Client: The target is a Fis family transcriptional regulator from Actinomycetes.

Target sequence: MLSDREIAILEFERRWWLDTSAKNEHIRGEFGVDPVRYFQQLNRLIERPEALDFDPVLVRMLLRRRDEEL

Starting antibody Fv: VH: QVQLVQSGAEVKKPGSSVKVSCKASGYNLSNFNFNWVRQAPGQGLEYLGIILLAYGVTNYNEKFKGRVTITADKSTSTAYMELSSLRSEDTAVYYCARINHDDLPGSKGKDVWGQGTMVTVSS VL: DVVMTQSPLSLPVTLGQPASISCRSSQSLLTDDGVQLLYWFQQRPGQSPRRLIYQASNRDSGVPDRFSGSGSGTDFTLKISRVEAEDVGVYYCMQSIDTDLTFGQGTKLEIK

Predicted structure:
């Protein structure tokens, strides 16, 4: 079962995928944590089956971007 | 295969600064995370901080905040660690590394460590 | 800071015998999603460190199965079922529950 915070992270990722500088400032404001901590939480979250069930398109995209070699 | 190659050994006087480079080569490294760790002679490992290359974020160990600066140049796949106001206690081998692969985006796979850079601070 | 305490600091072992290294943290390393953010590293003489175990119990690829990790919360153990000559070196635990990563003091494993 996803927590309210975990759902908020996934919903935030739906919105903030273009400008990293602005995203980092919103992370501090909305989640009250350092962006490094936020990305640690995101990285573990997107591997969980519950996250995939919540938003399969988003989670598959996030996994692809994390794992992509250019 | 990813490799990290660090700049050469340095001898510094107390009160000065040192800047160590760490060049990553191999696959595309746009998501590479550079950790910096040091090891004084005969001692254990001590964490200095990290730069997340893709996200433009850094975190510094509180013990070194104000003295350490970590930067990177994406175009050359090179990270830099600068330590200022050097003391004899800063004599150590300084490593760059990719660790925490399952904790951070772009850290997938096995860890990678540079060869280490000896920095000697003596009067 | 999360303090990581290893014991023993020096571990002489006869070839072929088991070895066990303890690591204790000053706070729980367990995340809300059930992951133990504890890692084990090996540093052979004259070499850079190398990760052996991630998330307390998972072996990295290429790490022999004689290495195993266990534990939870604040107490963790690295075991080597039968020590070989190539296992000589210093072993470190590390936590990543805090962004200020910290290592244990190291355990020097030697063949006696």
């Amino acid at each position: 079962m996803l927590s309210d915070r975990e759902i908020a992270i996934l919903e935030f990722e739906r919105r903030w995928w273009l400008d990293t500088s602005a995203k980092n400032e919103h992370i501090r404001g909305e989640f009250g944590v350092d962006p490094v901590r936020y990305f640690q939480q995101l990285n573990r979250l997107i591997e969980r089956p519950e996250a995939l069930d919540f938003d399969p398109v988003l989670v598959r995209m996030l996994l692809r971007r994390r794992d992509e070699e250019l | 295969q990813v490799q990290l190659v660090q700049s050469g050994a340095e001898v510094k006087k107390p009160g000065s600064s040192v800047k160590v480079s760490c060049k990553a080569s191999g696959y595309n490294l746009s998501n590479f995370n550079f950790n910096w760790v040091r090891q004084a002679p005969g001692q254990g490992l001590e964490y200095l901080g990290i730069i997340l290359l893709a996200y433009g974020v850094t975190n510094y160990n509180e013990k070194f905040k104000g003295r350490v600066t970590i930067t990177a140049d994406k175009s050359t796949s090179t990270a830099y660690m600068e330590l200022s106001s050097l003391r004899s206690e800063d004599t150590a081998v300084y490593y760059c590394a990719r660790i925490n692969h399952d904790d951070l985006p772009g850290s997938k796979g096995k860890d990678v460590w540079g060869q280490g850079t000896m920095v000697t601070v003596s009067s | 800071d999360v303090v990581m305490t290893q014991s023993p600091l020096s571990l002489p072992v006869t070839l072929g015998q088991p070895a066990s290294i303890s690591c204790r943290s000053s706070q729980s390393l367990l995340t809300d999603d059930g992951v133990q953010l504890l890692y084990w590293f090996q540093q052979r003489p004259g070499q850079s460190p190398r990760r052996l175990i991630y998330q307390a119990s998972n072996r990295d690829s290429g790490v022999p199965d004689r290495f195993s990790g266990s534990g939870s919360g604040t107490d963790f153990t690295l075991k080597i079922s039968r020590v070989e000559a190539e296992d000589v070196g210093v072993y470190y635990c590390m936590q990543s529950i805090d962004t200020d990563l910290t290592f244990g003091q190291g355990t020097k494993l030697e063949i006696k």

Consultant: All structures and binding effects here are predicted from modelled interfaces, not measured.

Client: Numbering each chain sequentially, take heavy chain (HC) A54->L in CDR-H2. The starting pose is too uncertain to assign the alanine any contacts. Would you expect this substitution to loosen the binder's hold?

Consultant: No, it is predicted to tighten it. The leucine rests against target R66 and E69, probably using its extra reach to meet their hydrocarbon stems. This variant becomes the parent.

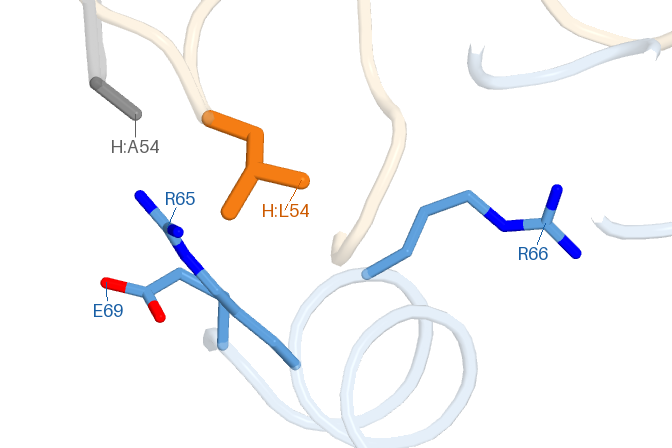
HC A54->L near target R65, R66 and E69, with the old side chain gray, the new one orange and target residues blue. Dashes in these pictures mark polar contacts in a single prediction; the text counts only contacts that most of the models share.

Client: HC K108, in CDR-H3, grazes target E47. Does HC K108->L show enhanced affinity over the parent?

Consultant: No, predicted affinity is comparable, so the parent stays. In a shifted pose, the leucine and HC D102 lie against target R44, and HC N31 hydrogen-bonds to target N43. Losing the hydrogen bond from HC H101 to target Q40 may offset those gains.

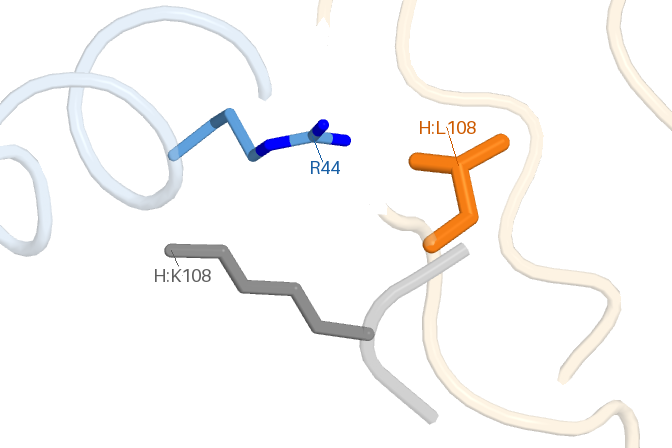
HC K108->L near target R44, with the old binder laid onto the new pose.

Client: HC L29, in CDR-H1, just reaches target L70. True or false: HC L29->H binds less tightly than the parent.

Consultant: False; modelled binding is roughly equal. The histidine only skims target D67 through L70, apparently adding little, and HC H101 loses its bond to target Q40. The parent stands.

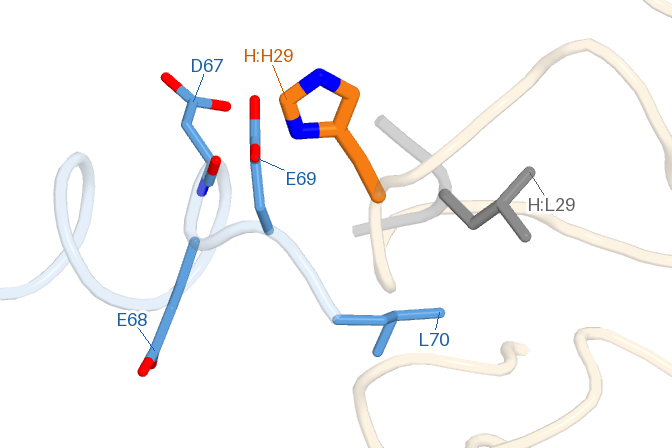
HC L29->H beside target D67, E68, E69 and L70.

Client: Next is HC L54->A + HC H101->T + light chain (LC) D98->E + LC D100->S. HC L54 sits against target R66 and E69, and HC H101 in CDR-H3 hydrogen-bonds to target Q40. In CDR-L3, D98 brushes target R37, while D100 has no lasting contact. Would you expect a looser hold?

Consultant: No, the predicted hold is far tighter, making this the parent. HC A54 grazes target R66, HC T101 grazes target R37 and Q40, and the LC positions touch as little as before. The pose shifts, however: HC S30 and N31 gain hydrogen bonds to target D67 and E47, respectively, and HC L52 meets target F39, while LC I97 and T99 lose interactions with target R37. Reseating may explain the gain, but no single substitution can take credit.

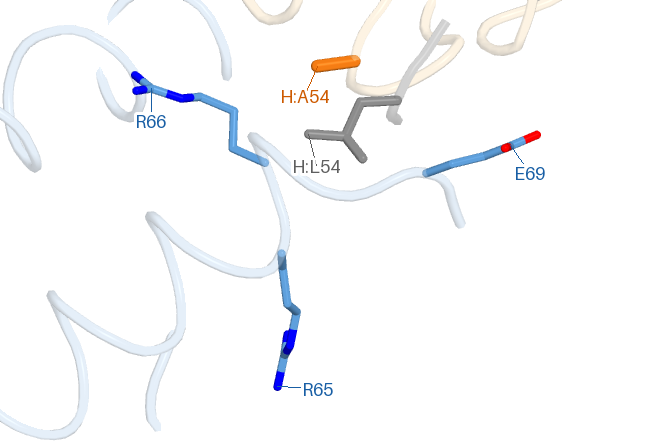
HC L54->A near target R65, R66 and E69.

Client: Consider HC N31->K + HC V57->F + LC L37->N + LC T99->R. HC N31 hydrogen-bonds to target N43, E47 and R66, and HC V57 in CDR-H2 nestles against target P35, V36 and F39. LC L37 brushes target R37, and LC T99 leans on target V36. Is affinity enhanced?

Consultant: No, computed affinity is greatly diminished, with no reliable pose. Lost hydrogen bonds, crowding or added positive charge could each contribute, but their effects cannot be separated.

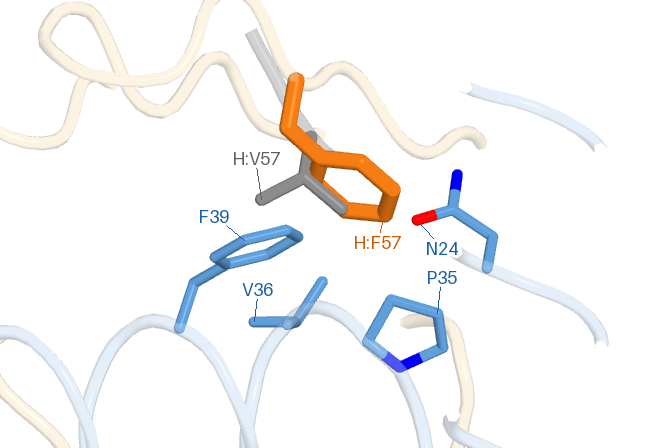
HC V57->F with target N24, P35, V36 and F39.

Client: HC D103, in CDR-H3, forms a salt bridge with target R44. True or false: HC D103->E binds less tightly than the parent.

Consultant: False; it is predicted to bind more tightly and is carried forward. The glutamate pairs with target R37 instead, and LC T99 gains contact with target D34. An extra methylene probably lets the same charge reach a better-placed arginine.

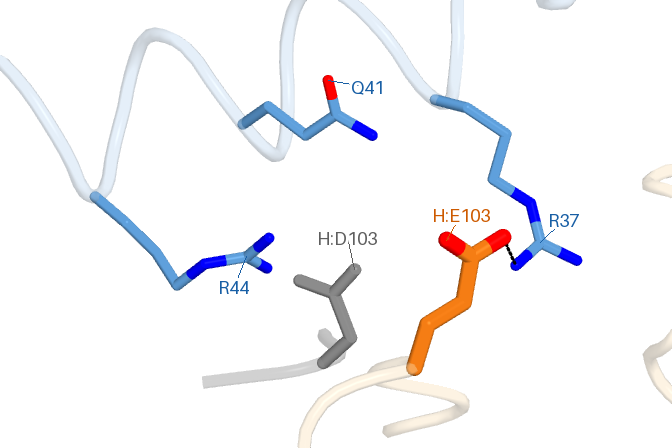
HC D103->E with target R37, Q41 and R44.

Client: LC T31, in CDR-L1, makes no consistent target contact. Would you expect LC T31->N to loosen the hold?

Consultant: No, the modelled hold tightens, and this becomes the parent. The asparagine has no lasting contact either. HC S30 and N31 lose their hydrogen bonds to target D67 and E47, and HC N31 loses its packing against target N43. The contacts do not explain this improvement.

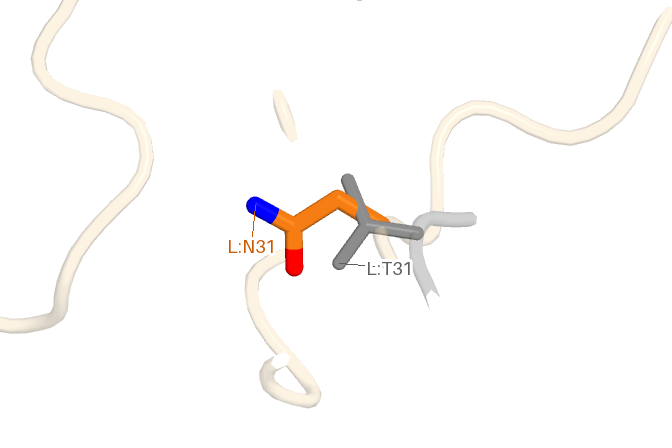
LC T31->N, with no target residue close enough to draw.

Client: Now HC V57->W + LC I97->V + LC E98->R + LC T99->R. HC V57 contacts target P35, V36 and F39. LC I97 skims target R37, LC E98 has a backbone hydrogen bond with that arginine, and LC T99 rests on target D34 and V36. Does this variant show enhanced affinity?

Consultant: No, predicted affinity falls sharply, and the pose becomes uncertain. Tryptophan may overfill the valine's space, and the new arginines may repel target R37, though neither effect is isolated.

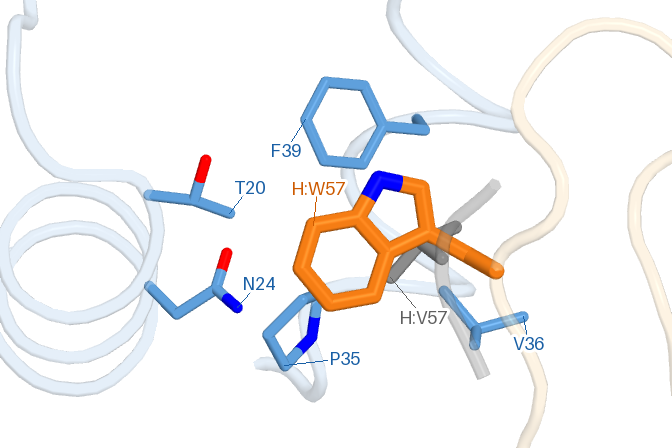
HC V57->W with target T20, N24, P35, V36 and F39.

Client: HC I50, in CDR-H2, lies against target V36. True or false: HC I50->Y binds less tightly than the parent.

Consultant: True, it is predicted to bind far less tightly. No dependable pose emerges, but a rigid ring with a polar hydroxyl plausibly fits poorly where isoleucine meets a small hydrophobic side chain.

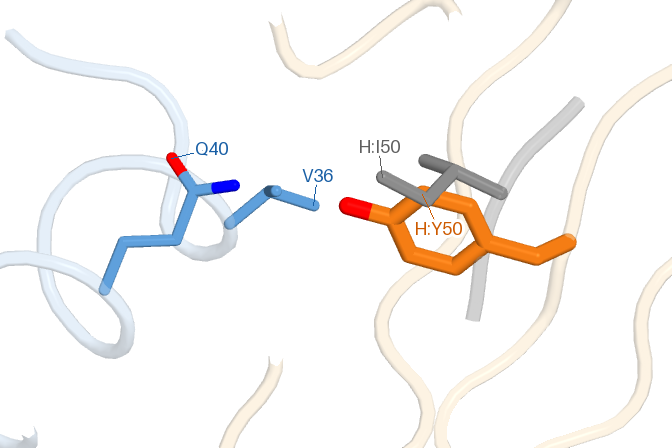
HC I50->Y near target V36 and Q40.

Client: HC E103 makes the salt bridge to target R37. Would you expect HC E103->R to loosen the hold?

Consultant: Yes, the computed hold loosens greatly. In a shifted pose, the new arginine pairs with target E47, lies against R44 and makes a backbone hydrogen bond with N43, while HC N59 meets target V36. But target R37 loses both the salt bridge and its backbone hydrogen bonds with LC S96 and E98. That network seems worth more than the replacements.

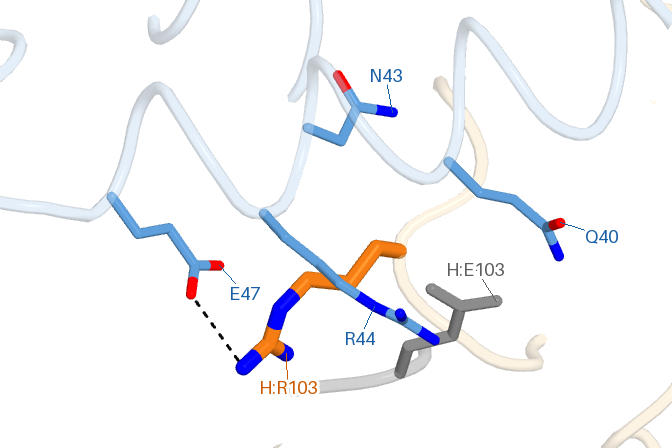
HC E103->R with target Q40, N43, R44 and E47, the old binder laid onto the new pose.

Client: LC T99, in CDR-L3, sits against target D34 and V36. Does LC T99->G show enhanced affinity over the parent?

Consultant: No, predicted affinity is diminished. Glycine keeps no stable contact, and LC E98 loses its backbone bond with target R37. Threonine probably both supplies packing surface and steadies the loop.

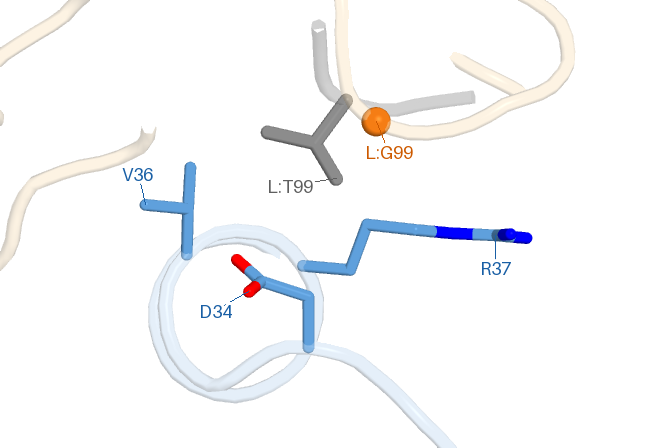
LC T99->G near target D34, V36 and R37.

Client: Take HC L29->M + HC L52->W + HC N59->F + HC E103->Y. HC L29 grazes target L70, and HC L52 covers target V36, F39 and Q40. HC N59 hydrogen-bonds to target D34, and HC E103 pairs with target R37. True or false: this variant binds less tightly.

Consultant: True, modelled binding is far weaker, and the pose moves. HC M29 has no regular partner, W52 meets target F39, Q40 and N43, HC F59 only brushes target D34 and V36, and HC Y103 rests on target R44. HC N31 and LC I97 gain interactions, but HC S30, L53 and K74 lose some near the target's C-terminus, and LC D33 approaches the like-charged target E6. Trading polar partners for aromatic bulk may be responsible, though no substitution can be singled out.

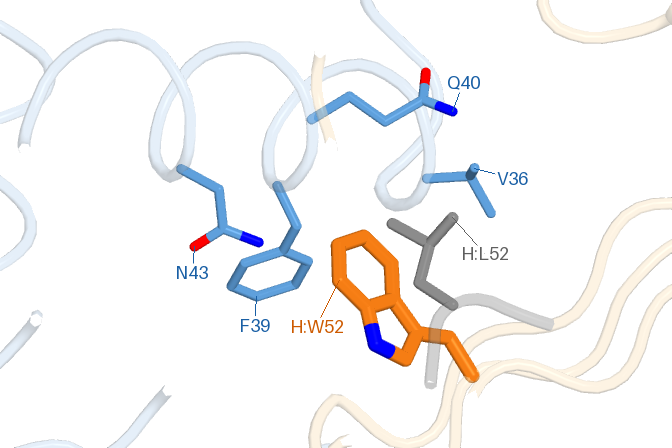
HC L52->W with target V36, F39, Q40 and N43.

Client: Back to HC I50, which contacts target V36. Would you expect HC I50->M to loosen the hold?

Consultant: No, the predicted hold is essentially unchanged. Flexible methionine still meets target V36, apparently doing the same job. LC T99 gains a hydrogen bond to target R37, while HC D73 nears target E69, another acid. The parent is kept.

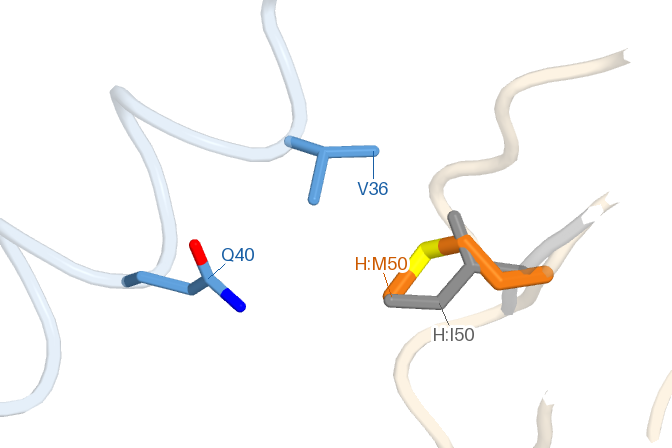
HC I50->M near target V36 and Q40.

Client: HC L53, in CDR-H2, presses against target L70. Does HC L53->D show enhanced affinity?

Consultant: No, computed affinity is diminished. Aspartate hardly reaches target L70, and HC S30 loses its packing with target R66. A short, charged side chain is probably a poor partner for that leucine.

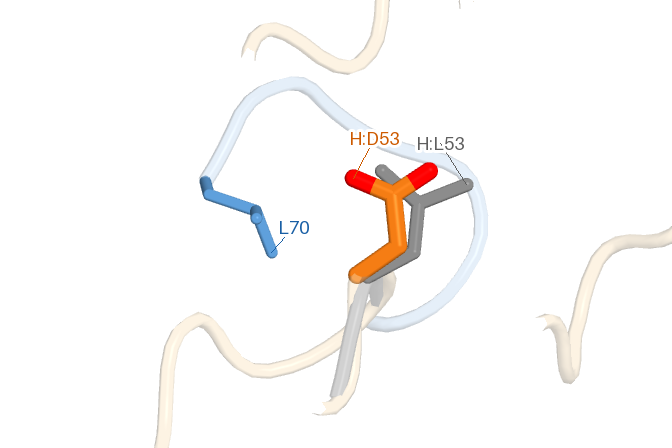
HC L53->D beside target L70.

Client: True or false: HC I50->V, shortening the side chain that meets target V36, binds less tightly than the parent.

Consultant: False; predicted binding is roughly equal, and the parent remains. Valine preserves the contact, suggesting that isoleucine's extra carbon is dispensable.

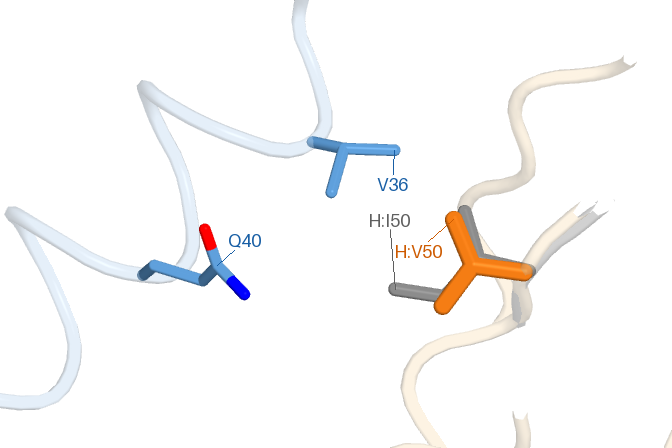
HC I50->V near target V36 and Q40.

Client: Which variant ranks best overall?

Consultant: The one carrying HC H101->T + HC D103->E + LC T31->N + LC D98->E + LC D100->S, with HC 54 back to alanine. It is predicted to bind far more tightly than the start, in a well-defined pose.

Its sequence: VH: QVQLVQSGAEVKKPGSSVKVSCKASGYNLSNFNFNWVRQAPGQGLEYLGIILLAYGVTNYNEKFKGRVTITADKSTSTAYMELSSLRSEDTAVYYCARINTDELPGSKGKDVWGQGTMVTVSS VL: DVVMTQSPLSLPVTLGQPASISCRSSQSLLNDDGVQLLYWFQQRPGQSPRRLIYQASNRDSGVPDRFSGSGSGTDFTLKISRVEAEDVGVYYCMQSIETSLTFGQGTKLEIK

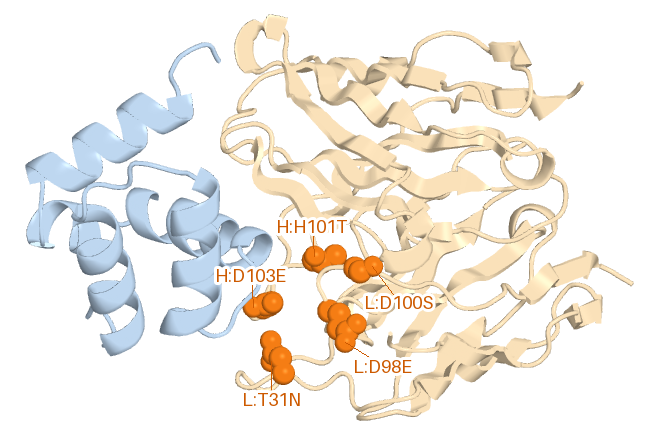
The final complex, target pale blue and binder pale orange, with side chains that differ from the start as orange spheres.

Client: What does this target want from a binder?

Consultant: The predictions favor acids facing its arginines: HC E103 for target R37, supported by backbone bonds from LC S96 and E98, and HC D102 for target R44, with HC L104 packed alongside. They favor moderate aliphatic side chains at HC 50, 52 and 57 over the patch around target V36 and F39, with LC T99 adjoining. Isoleucine, methionine and valine all serve at HC 50.

Around that core, HC N31 and Y55 hydrogen-bond to target N43, and HC N59 to target D34. Hydrophobic HC L53 covers target L70, while framework HC K74 bonds to the target backbone nearby.

The predictions disfavor tyrosine at HC 50, charge reversal at HC 103, aspartate at HC 53 and glycine at LC 99. Added aromatic bulk at HC 52 or 57 and arginines in CDR-L3 also look risky, though that evidence comes only from combined substitutions.